Interviewer: The starting design is a nanobody against the FdxN element excision controlling factor protein from Cyanobacteriota.

Target: MDKLNLYRELIQKLLTARAKLRSKSDPVESQTIFDTTKDHYQLVHVGWKDSSTRIYGCVLHIDIKDGKIWVQHDGTEDAIADQLVSEGVPKQDIVIAYHAPHVRQYTEFAVG

Starting nanobody: EVQLVESGGGLVQAGGSLRLSCVASGISIRNRLVAWYRQPPGNERDWVATISRSLKLYADSVKGRFTVSRDNAKNTLYLQMNSLEPEDTATYYCWDNRYDIWGQGTLVTVSS

Co-folded model of the target and the binder:
Amino acid sequence: MDKLNLYRELIQKLLTARAKLRSKSDPVESQTIFDTTKDHYQLVHVGWKDSSTRIYGCVLHIDIKDGKIWVQHDGTEDAIADQLVSEGVPKQDIVIAYHAPHVRQYTEFAVG
Amino acid sequence: EVQLVESGGGLVQAGGSLRLSCVASGISIRNRLVAWYRQPPGNERDWVATISRSLKLYADSVKGRFTVSRDNAKNTLYLQMNSLEPEDTATYYCWDNRYDIWGQGTLVTVSS
Repeated sequence: MDKLNLYRELIQKLLTARAKLRSKSDPVESQTIFDTTKDHYQLVHVGWKDSSTRIYGCVLHIDIKDGKIWVQHDGTEDAIADQLVSEGVPKQDIVIAYHAPHVRQYTEFAVG
Repeated sequence: EVQLVESGGGLVQAGGSLRLSCVASGISIRNRLVAWYRQPPGNERDWVATISRSLKLYADSVKGRFTVSRDNAKNTLYLQMNSLEPEDTATYYCWDNRYDIWGQGTLVTVSS
């Protein structure tokens, strides 16, 4: 069964939607960076907030690895893992990868 | 106790249309990630389309021709298939992600 292609489309749609939330008047860009071959998916903010304030950083980094969705980084207030669950992804298909491995066993999410 | 039952398959000429139905019992499909898969003769099951709480997702091979929808009052998932091609010939299955449950399938045959 190929649920991974479904997850690839889901992740791309969610990150693309998050990128569109930024105002068009905002000088800082939200860029999606998708490698569908190696299954690396990022949302990055990049630009200059004003004449002297540099903005560059990863906002979201998601991998598909070992048949599961790995949330490597989440710098947002609205956790992407909760959004995945709300869309119907079972918690056991999601790894909260920015938690140390020994901590993961104390949640309903997958350990690896 | 939980069942998915597909219907609406049949023989159709190329260029024609069919609507498939998947009736769920024992679970509510409201706000759930439920999907259509298909298995062409002699081949593996392929993902076709998914409806989640807020999204509709499609495989590249069916984008613009197929539409997934849901009637919560009837607890039914639909697949509207337009501009059918002989390559769409397959047994179509409904799938619920949370319980990993499949229907029995409904055969669609597209003749040239």

With each chain numbered sequentially, how does the nanobody sit?

Designer: Every structure and binding outcome here is a computed prediction, not a measurement. Binder CDR2 residues S52, R53 and S54 hydrogen-bond to target E87 at the end of a helix, and R53 adds a salt bridge. Binder L33 and N97 meet the following loop at G88. Binder W47, T50, L55 and L57 lie along the target's N-terminal helix. This design is our first baseline.

Interviewer: What do R53N, L57A and R98Y do together?

Designer: Predicted affinity falls sharply, and the model cannot place the nanobody reliably. Asparagine lacks the charge for R53's salt bridge, and alanine has less reach than L57, which lies against target L10 and K13. R98 has no steady contact to lose. The substitutions' effects cannot be separated here.

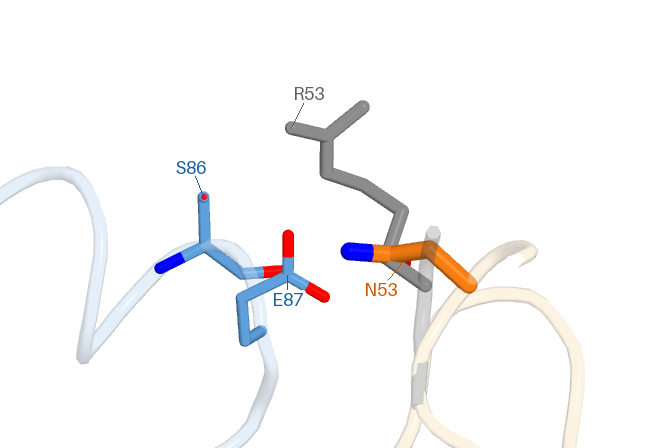
R53N overlaid on the baseline pose near target S86 and E87, with the old side chain gray, the new one orange and target residues blue. Throughout, dashed lines are the polar contacts of just the one model drawn; the description keeps to bonds found in a majority of the models.

Interviewer: What about T50P, R53Y and Y58L?

Designer: They are predicted to diminish binding greatly, leaving no dependable pose. In the baseline, T50 touches target L6, R53 bonds to S86 and E87, and Y58 grazes E9. Proline might distort the strand leading into CDR2, and tyrosine cannot form a salt bridge, but neither is tested alone.

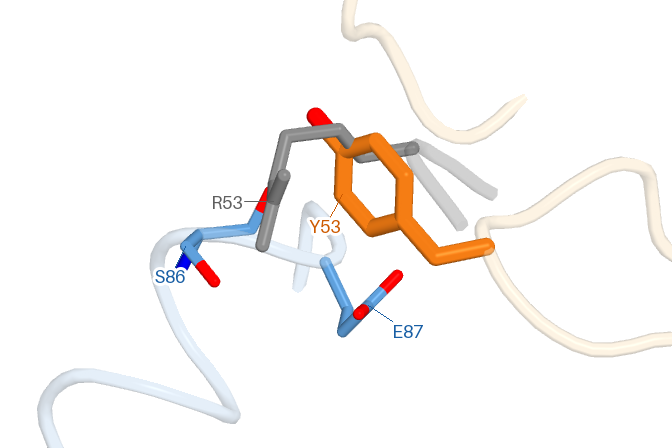
R53Y overlaid on the baseline pose beside target S86 and E87.

Interviewer: And S52Y by itself?

Designer: Predicted affinity is far lower. The small serine sits against target E87 and hydrogen-bonds to it, whereas the tyrosine design finds no convincing arrangement. Tyrosine also has a hydroxyl, but its ring probably holds that group too far out and crowds the site.

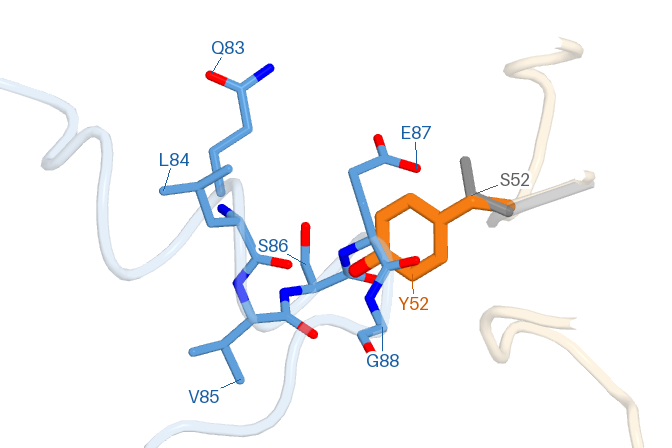
S52Y overlaid on the baseline pose, with target Q83 through G88.

Interviewer: How does R53N with L57A and R98A fare?

Designer: Again, predicted affinity falls steeply, with no reliable pose. Tyrosine and alanine at 98 give the same result, which points toward the shared substitutions: losing arginine's charge beside target E87, losing leucine's bulk beside L10 and K13, or both.

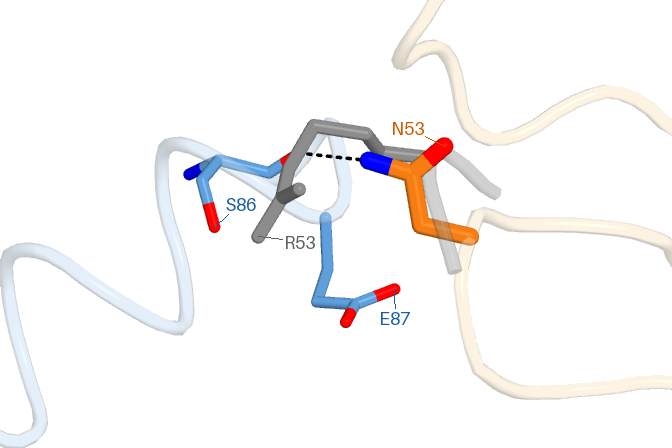
R53N with target S86 and E87.

Interviewer: What happens with S54K, L55K and L57F?

Designer: This design is predicted to diminish binding severely, and its placement is uncertain. Lysines might seem suited to target E87, but they replace S54's short hydrogen-bonding side chain and L55's nonpolar contact with L14. Phenylalanine also changes the shape presented to L10 and K13. Any of these could be responsible.

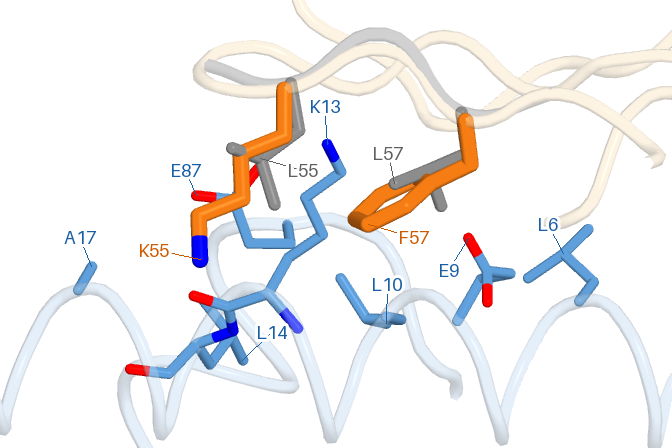
L57F and L55K overlaid on the baseline pose near target L10, K13, L14 and E87.

Interviewer: And R53N with R98Q?

Designer: Predicted affinity rises, and this becomes the baseline. N53 gives up the salt bridge but still hydrogen-bonds to target S86's backbone and, through its own backbone, to E87. Q98 gains contact with P90. The pose shifts too: binder N31 meets S86, L55 reaches L10, and W47 moves from N5 and L6 to M1, while L33 leaves L6. Neither substitution can take sole credit, but the salt bridge appears dispensable, making L57A the likelier problem in the earlier R53N designs.

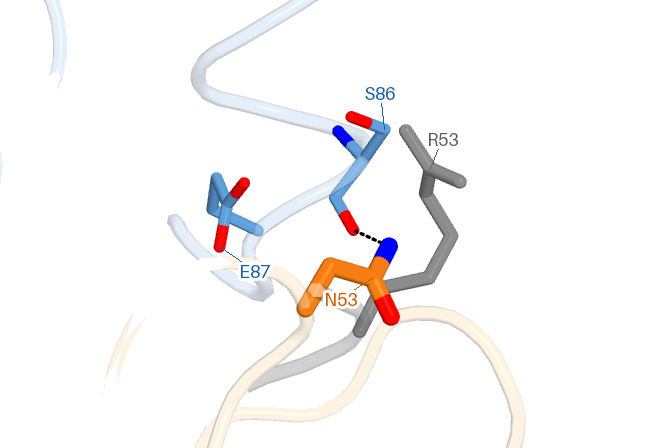
R53N beside target S86 and E87.

Interviewer: From there, what do N31I and S54P do?

Designer: Predicted affinity is much lower, and no clear pose emerges. N31 rests on target S86 and shares a backbone hydrogen bond with G88, while S54 bonds to E87 through both backbone and side chain. Proline has neither an amide hydrogen nor a hydroxyl, so it is a plausible cause, though isoleucine may contribute.

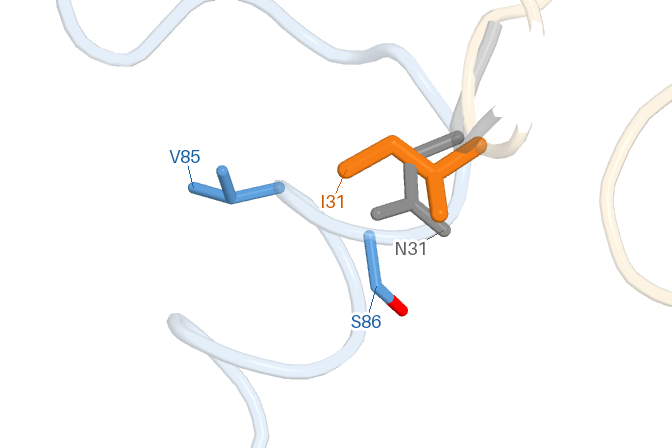
N31I overlaid on the baseline pose near target V85 and S86.

Interviewer: What does N97G do alone?

Designer: It is predicted to diminish binding greatly. The baseline's asparagine hydrogen-bonds to target Y7 and the backbone of G88, linking the N-terminal helix and the loop. With glycine, the model cannot settle on a pose. Removing the side chain probably leaves that space empty and may loosen CDR3.

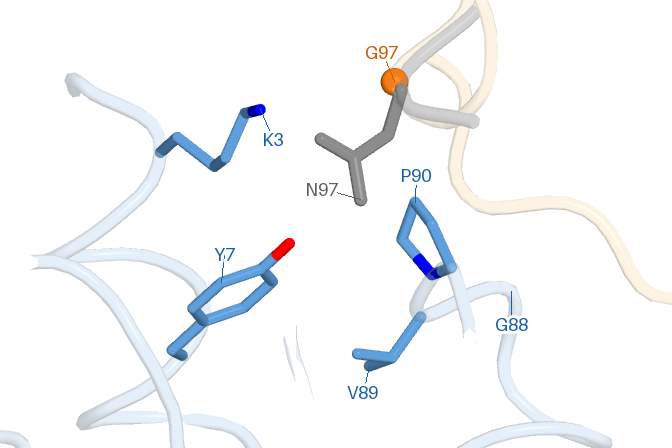
N97G among target K3, Y7, G88, V89 and P90.

Interviewer: How about S52V, N53H and L57K?

Designer: Predicted affinity falls a long way, with no trustworthy pose. Valine removes S52's hydroxyl from target E87, histidine changes the group facing S86, and lysine replaces a leucine that now lies against M1 and E9. Any attraction between lysine and E9 seems insufficient to rescue the combination.

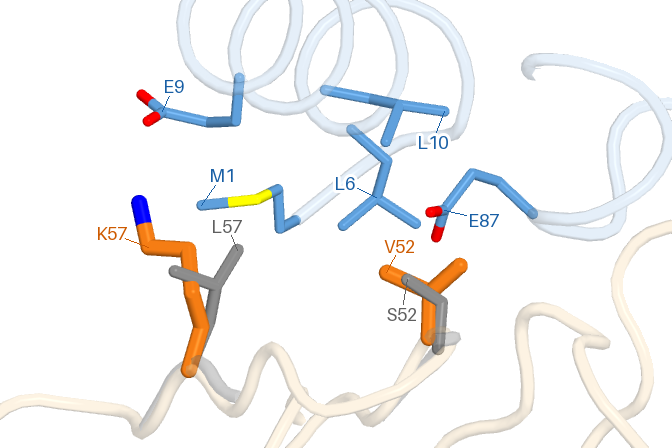
L57K and S52V overlaid on the baseline pose near target M1, E9 and E87.

Interviewer: And N97K?

Designer: Predicted affinity is far lower, and the nanobody has no well-defined position. Asparagine's bonds to target Y7 and G88 give way to a long, charged side chain. Lysine may fit this space poorly, and target K3 nearby could repel it.

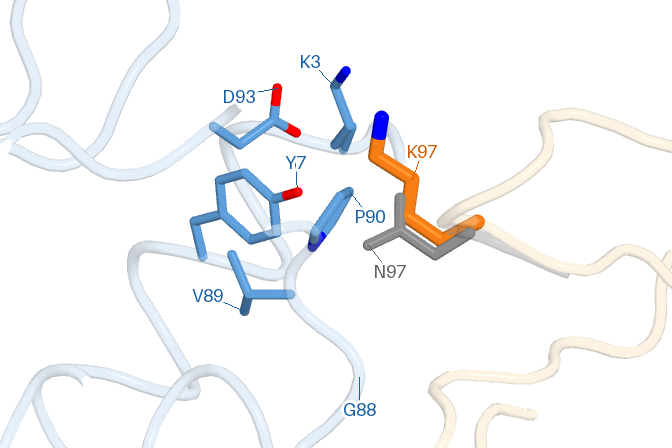
N97K overlaid on the baseline pose near target K3, Y7, G88 and P90.

Interviewer: What comes of L33T with S52K?

Designer: The pair is predicted to diminish binding heavily, without a credible pose. L33 touches target G88, and S52 bonds to E87. Lysine complements glutamate's charge but, like tyrosine, may be too large at 52. The smaller, more polar threonine at 33 could also matter.

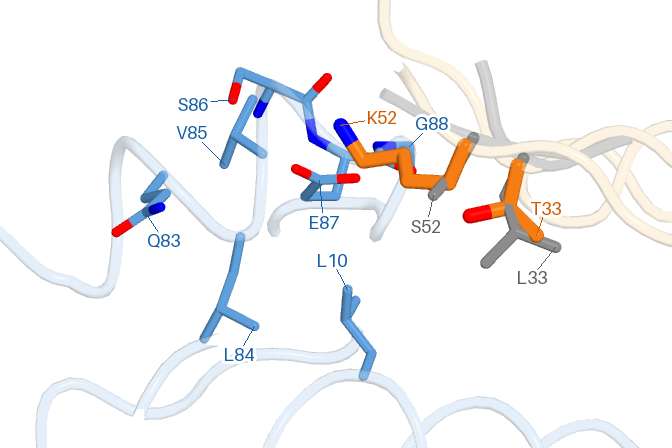
S52K and L33T overlaid on the baseline pose near target L10, E87 and G88.

Interviewer: And S52D with N97F?

Designer: Predicted affinity falls sharply, and the pose is unresolved. Aspartate puts a negative charge where serine bonds to target E87, which should be unfavorable. Phenylalanine cannot reproduce N97's bonds to Y7 and G88 and may be too bulky. Either could explain the loss.

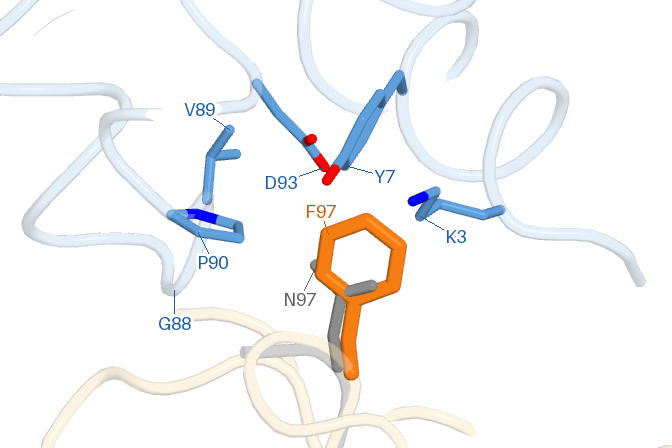
N97F overlaid on the baseline pose near target Y7, G88 and P90.

Interviewer: What about R32L alone?

Designer: It is predicted to boost binding, so it joins the baseline. Arginine and leucine both only brush target E87 and G88. The gain belongs to this substitution, but the contacts do not explain it.

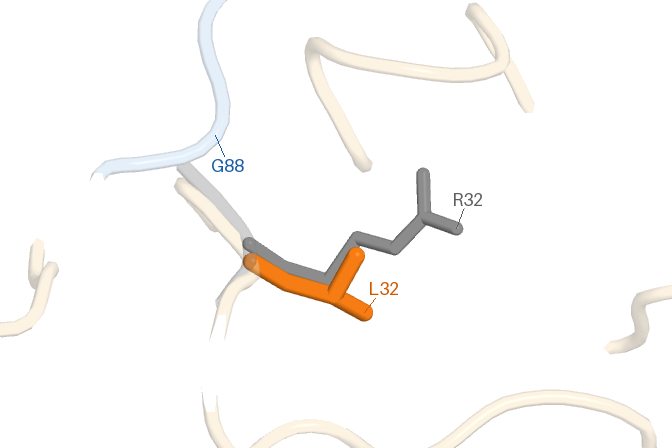
R32L beside target G88.

Interviewer: What do R30S, V34L and N97L do?

Designer: Predicted affinity is higher, and all three carry forward. Positions 30 and 34 make no lasting target contact before or after. L97 trades the hydrogen bonds to target Y7 and G88 for contact with K3 and P90, while binder L33 loses touch with G88. Leucine is close to asparagine in size, so it may fill a space that glycine leaves empty and lysine fits badly. Which substitution supplies the gain is unclear.

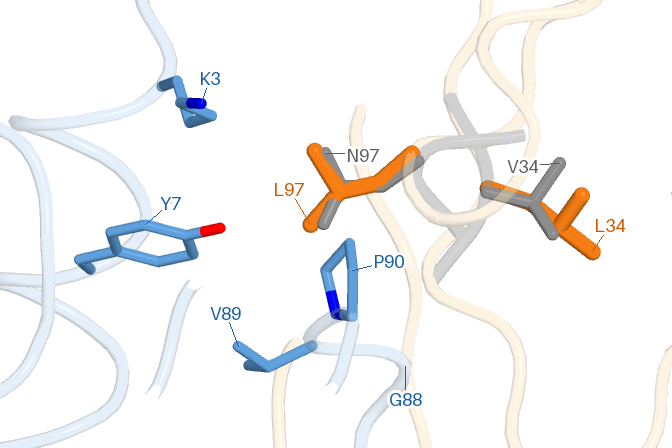
N97L and V34L, with target K3, Y7, G88, V89 and P90.

Interviewer: And L57P?

Designer: Predicted affinity falls drastically. Leucine lies against target M1 and E9, while the proline design has no reliable placement. Proline both shortens the side chain and constrains the backbone, so lost contact and a distorted CDR2 are each plausible.

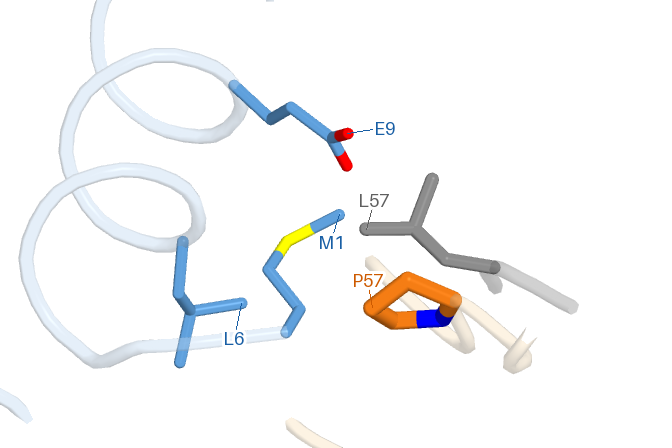
L57P with target M1, L6 and E9.

Interviewer: How does L32R with K56I and L97N compare?

Designer: Predicted affinity is about the same, so the baseline stays. N97 regains its bonds to target Y7 and G88 and still touches K3. R32 only skims the target, and position 56 has no steady contact. Binder L33 gains a backbone bond to E87 and touches G88 again, while N31 loses its bond to G88. These exchanges may roughly balance.

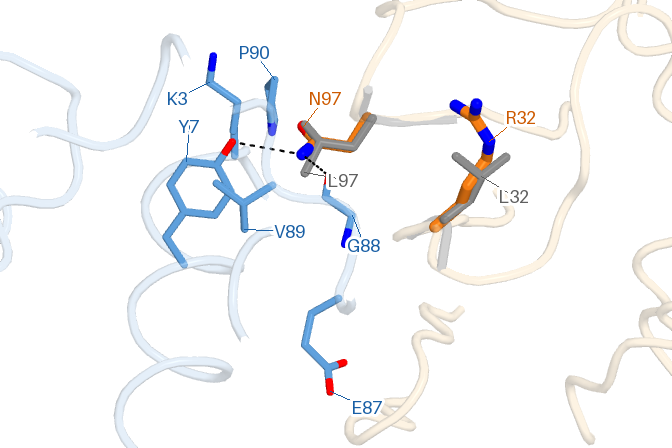
L97N and L32R with target K3, Y7, E87, G88 and P90.

Interviewer: And I29L with L32R and L97N?

Designer: Predicted affinity holds roughly level, and the baseline remains. Neither residue at 29 engages the target. N97 again swaps leucine's contacts with target K3 and P90 for bonds to Y7 and G88, and binder L33 gains contacts as N31 loses its backbone bond. Position 97 seems to accept either chemistry in these combinations.

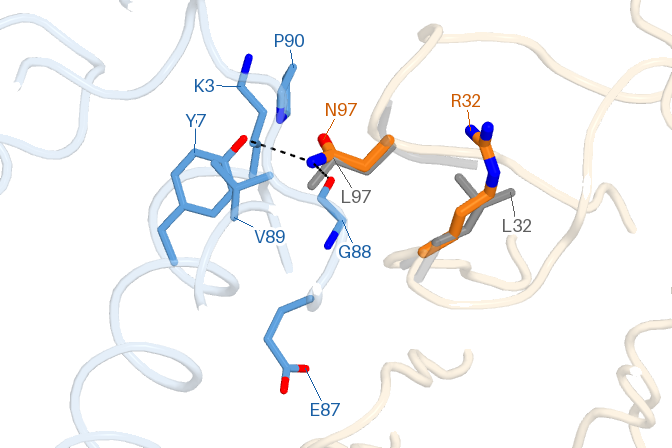
L97N and L32R near target Y7, E87, G88 and P90.

Interviewer: What about L32R with L57A?

Designer: Predicted affinity is far lower, with no dependable pose. Position 32 has only glancing contact, and arginine is tolerated there in other designs. Suspicion therefore falls on alanine, probably too short to replace L57 against target M1 and E9, although L57A is never tested alone.

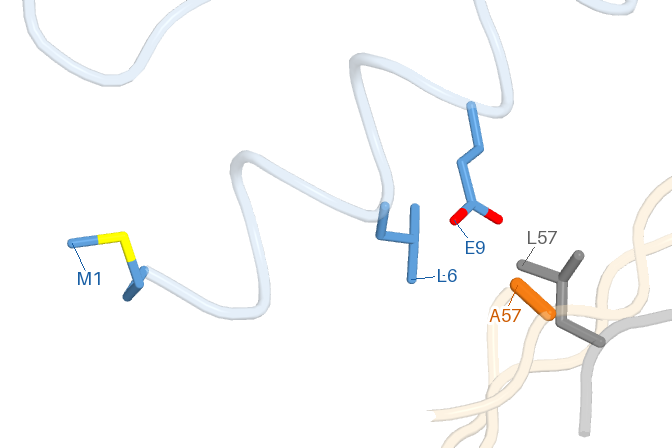
L57A with target M1, L6 and E9.

Interviewer: And L32R, L97N and Y99S?

Designer: Predicted affinity is essentially unchanged, so the baseline stands. N97 bonds to target Y7 and G88, binder L33 again meets E87 and G88, and position 99 has no steady contact either way. Since restoring R32 and N97 repeatedly costs little, S30 or L34 may help indirectly.

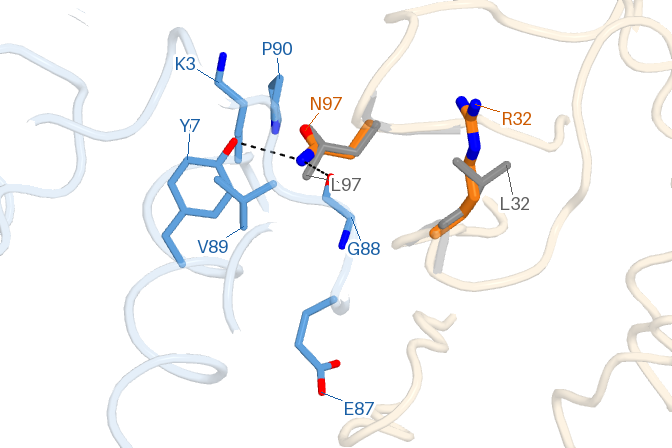
L97N and L32R shown against target K3, Y7, E87 and G88.

Interviewer: Which design is best overall?

Designer: The one carrying R30S, R32L, V34L, R53N, N97L and R98Q. Its predicted affinity is far higher than the starting design's, though confidence in the modelled interface is only moderate.

Final nanobody: EVQLVESGGGLVQAGGSLRLSCVASGISISNLLLAWYRQPPGNERDWVATISNSLKLYADSVKGRFTVSRDNAKNTLYLQMNSLEPEDTATYYCWDLQYDIWGQGTLVTVSS

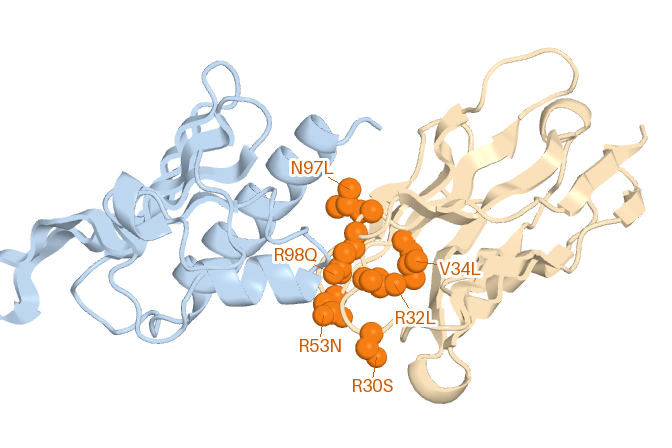
The final complex, with the target pale blue, the binder pale orange and side chains that differ from the start as orange spheres.

Interviewer: So what does this target want from a binder?

Designer: The predictions favor small polar residues around target E87: serines at binder 52 and 54, with N53 bonding to the backbone of S86 and N31 meeting S86 and G88. A salt bridge is not required. Along the target's N-terminus, they favor largely nonpolar contacts from W47, T50, L55 and especially L57, with Y37 bonding to the backbone of M1. At 97, they favor a medium-sized, uncharged side chain, either leucine against K3 and P90 or asparagine bonding to Y7 and G88.

They disfavor tyrosine at 52, proline at 57, and glycine or lysine at 97. With less certainty, because the evidence comes from combinations, they also argue against charge at 52, alanine at 57 and proline at 50 or 54.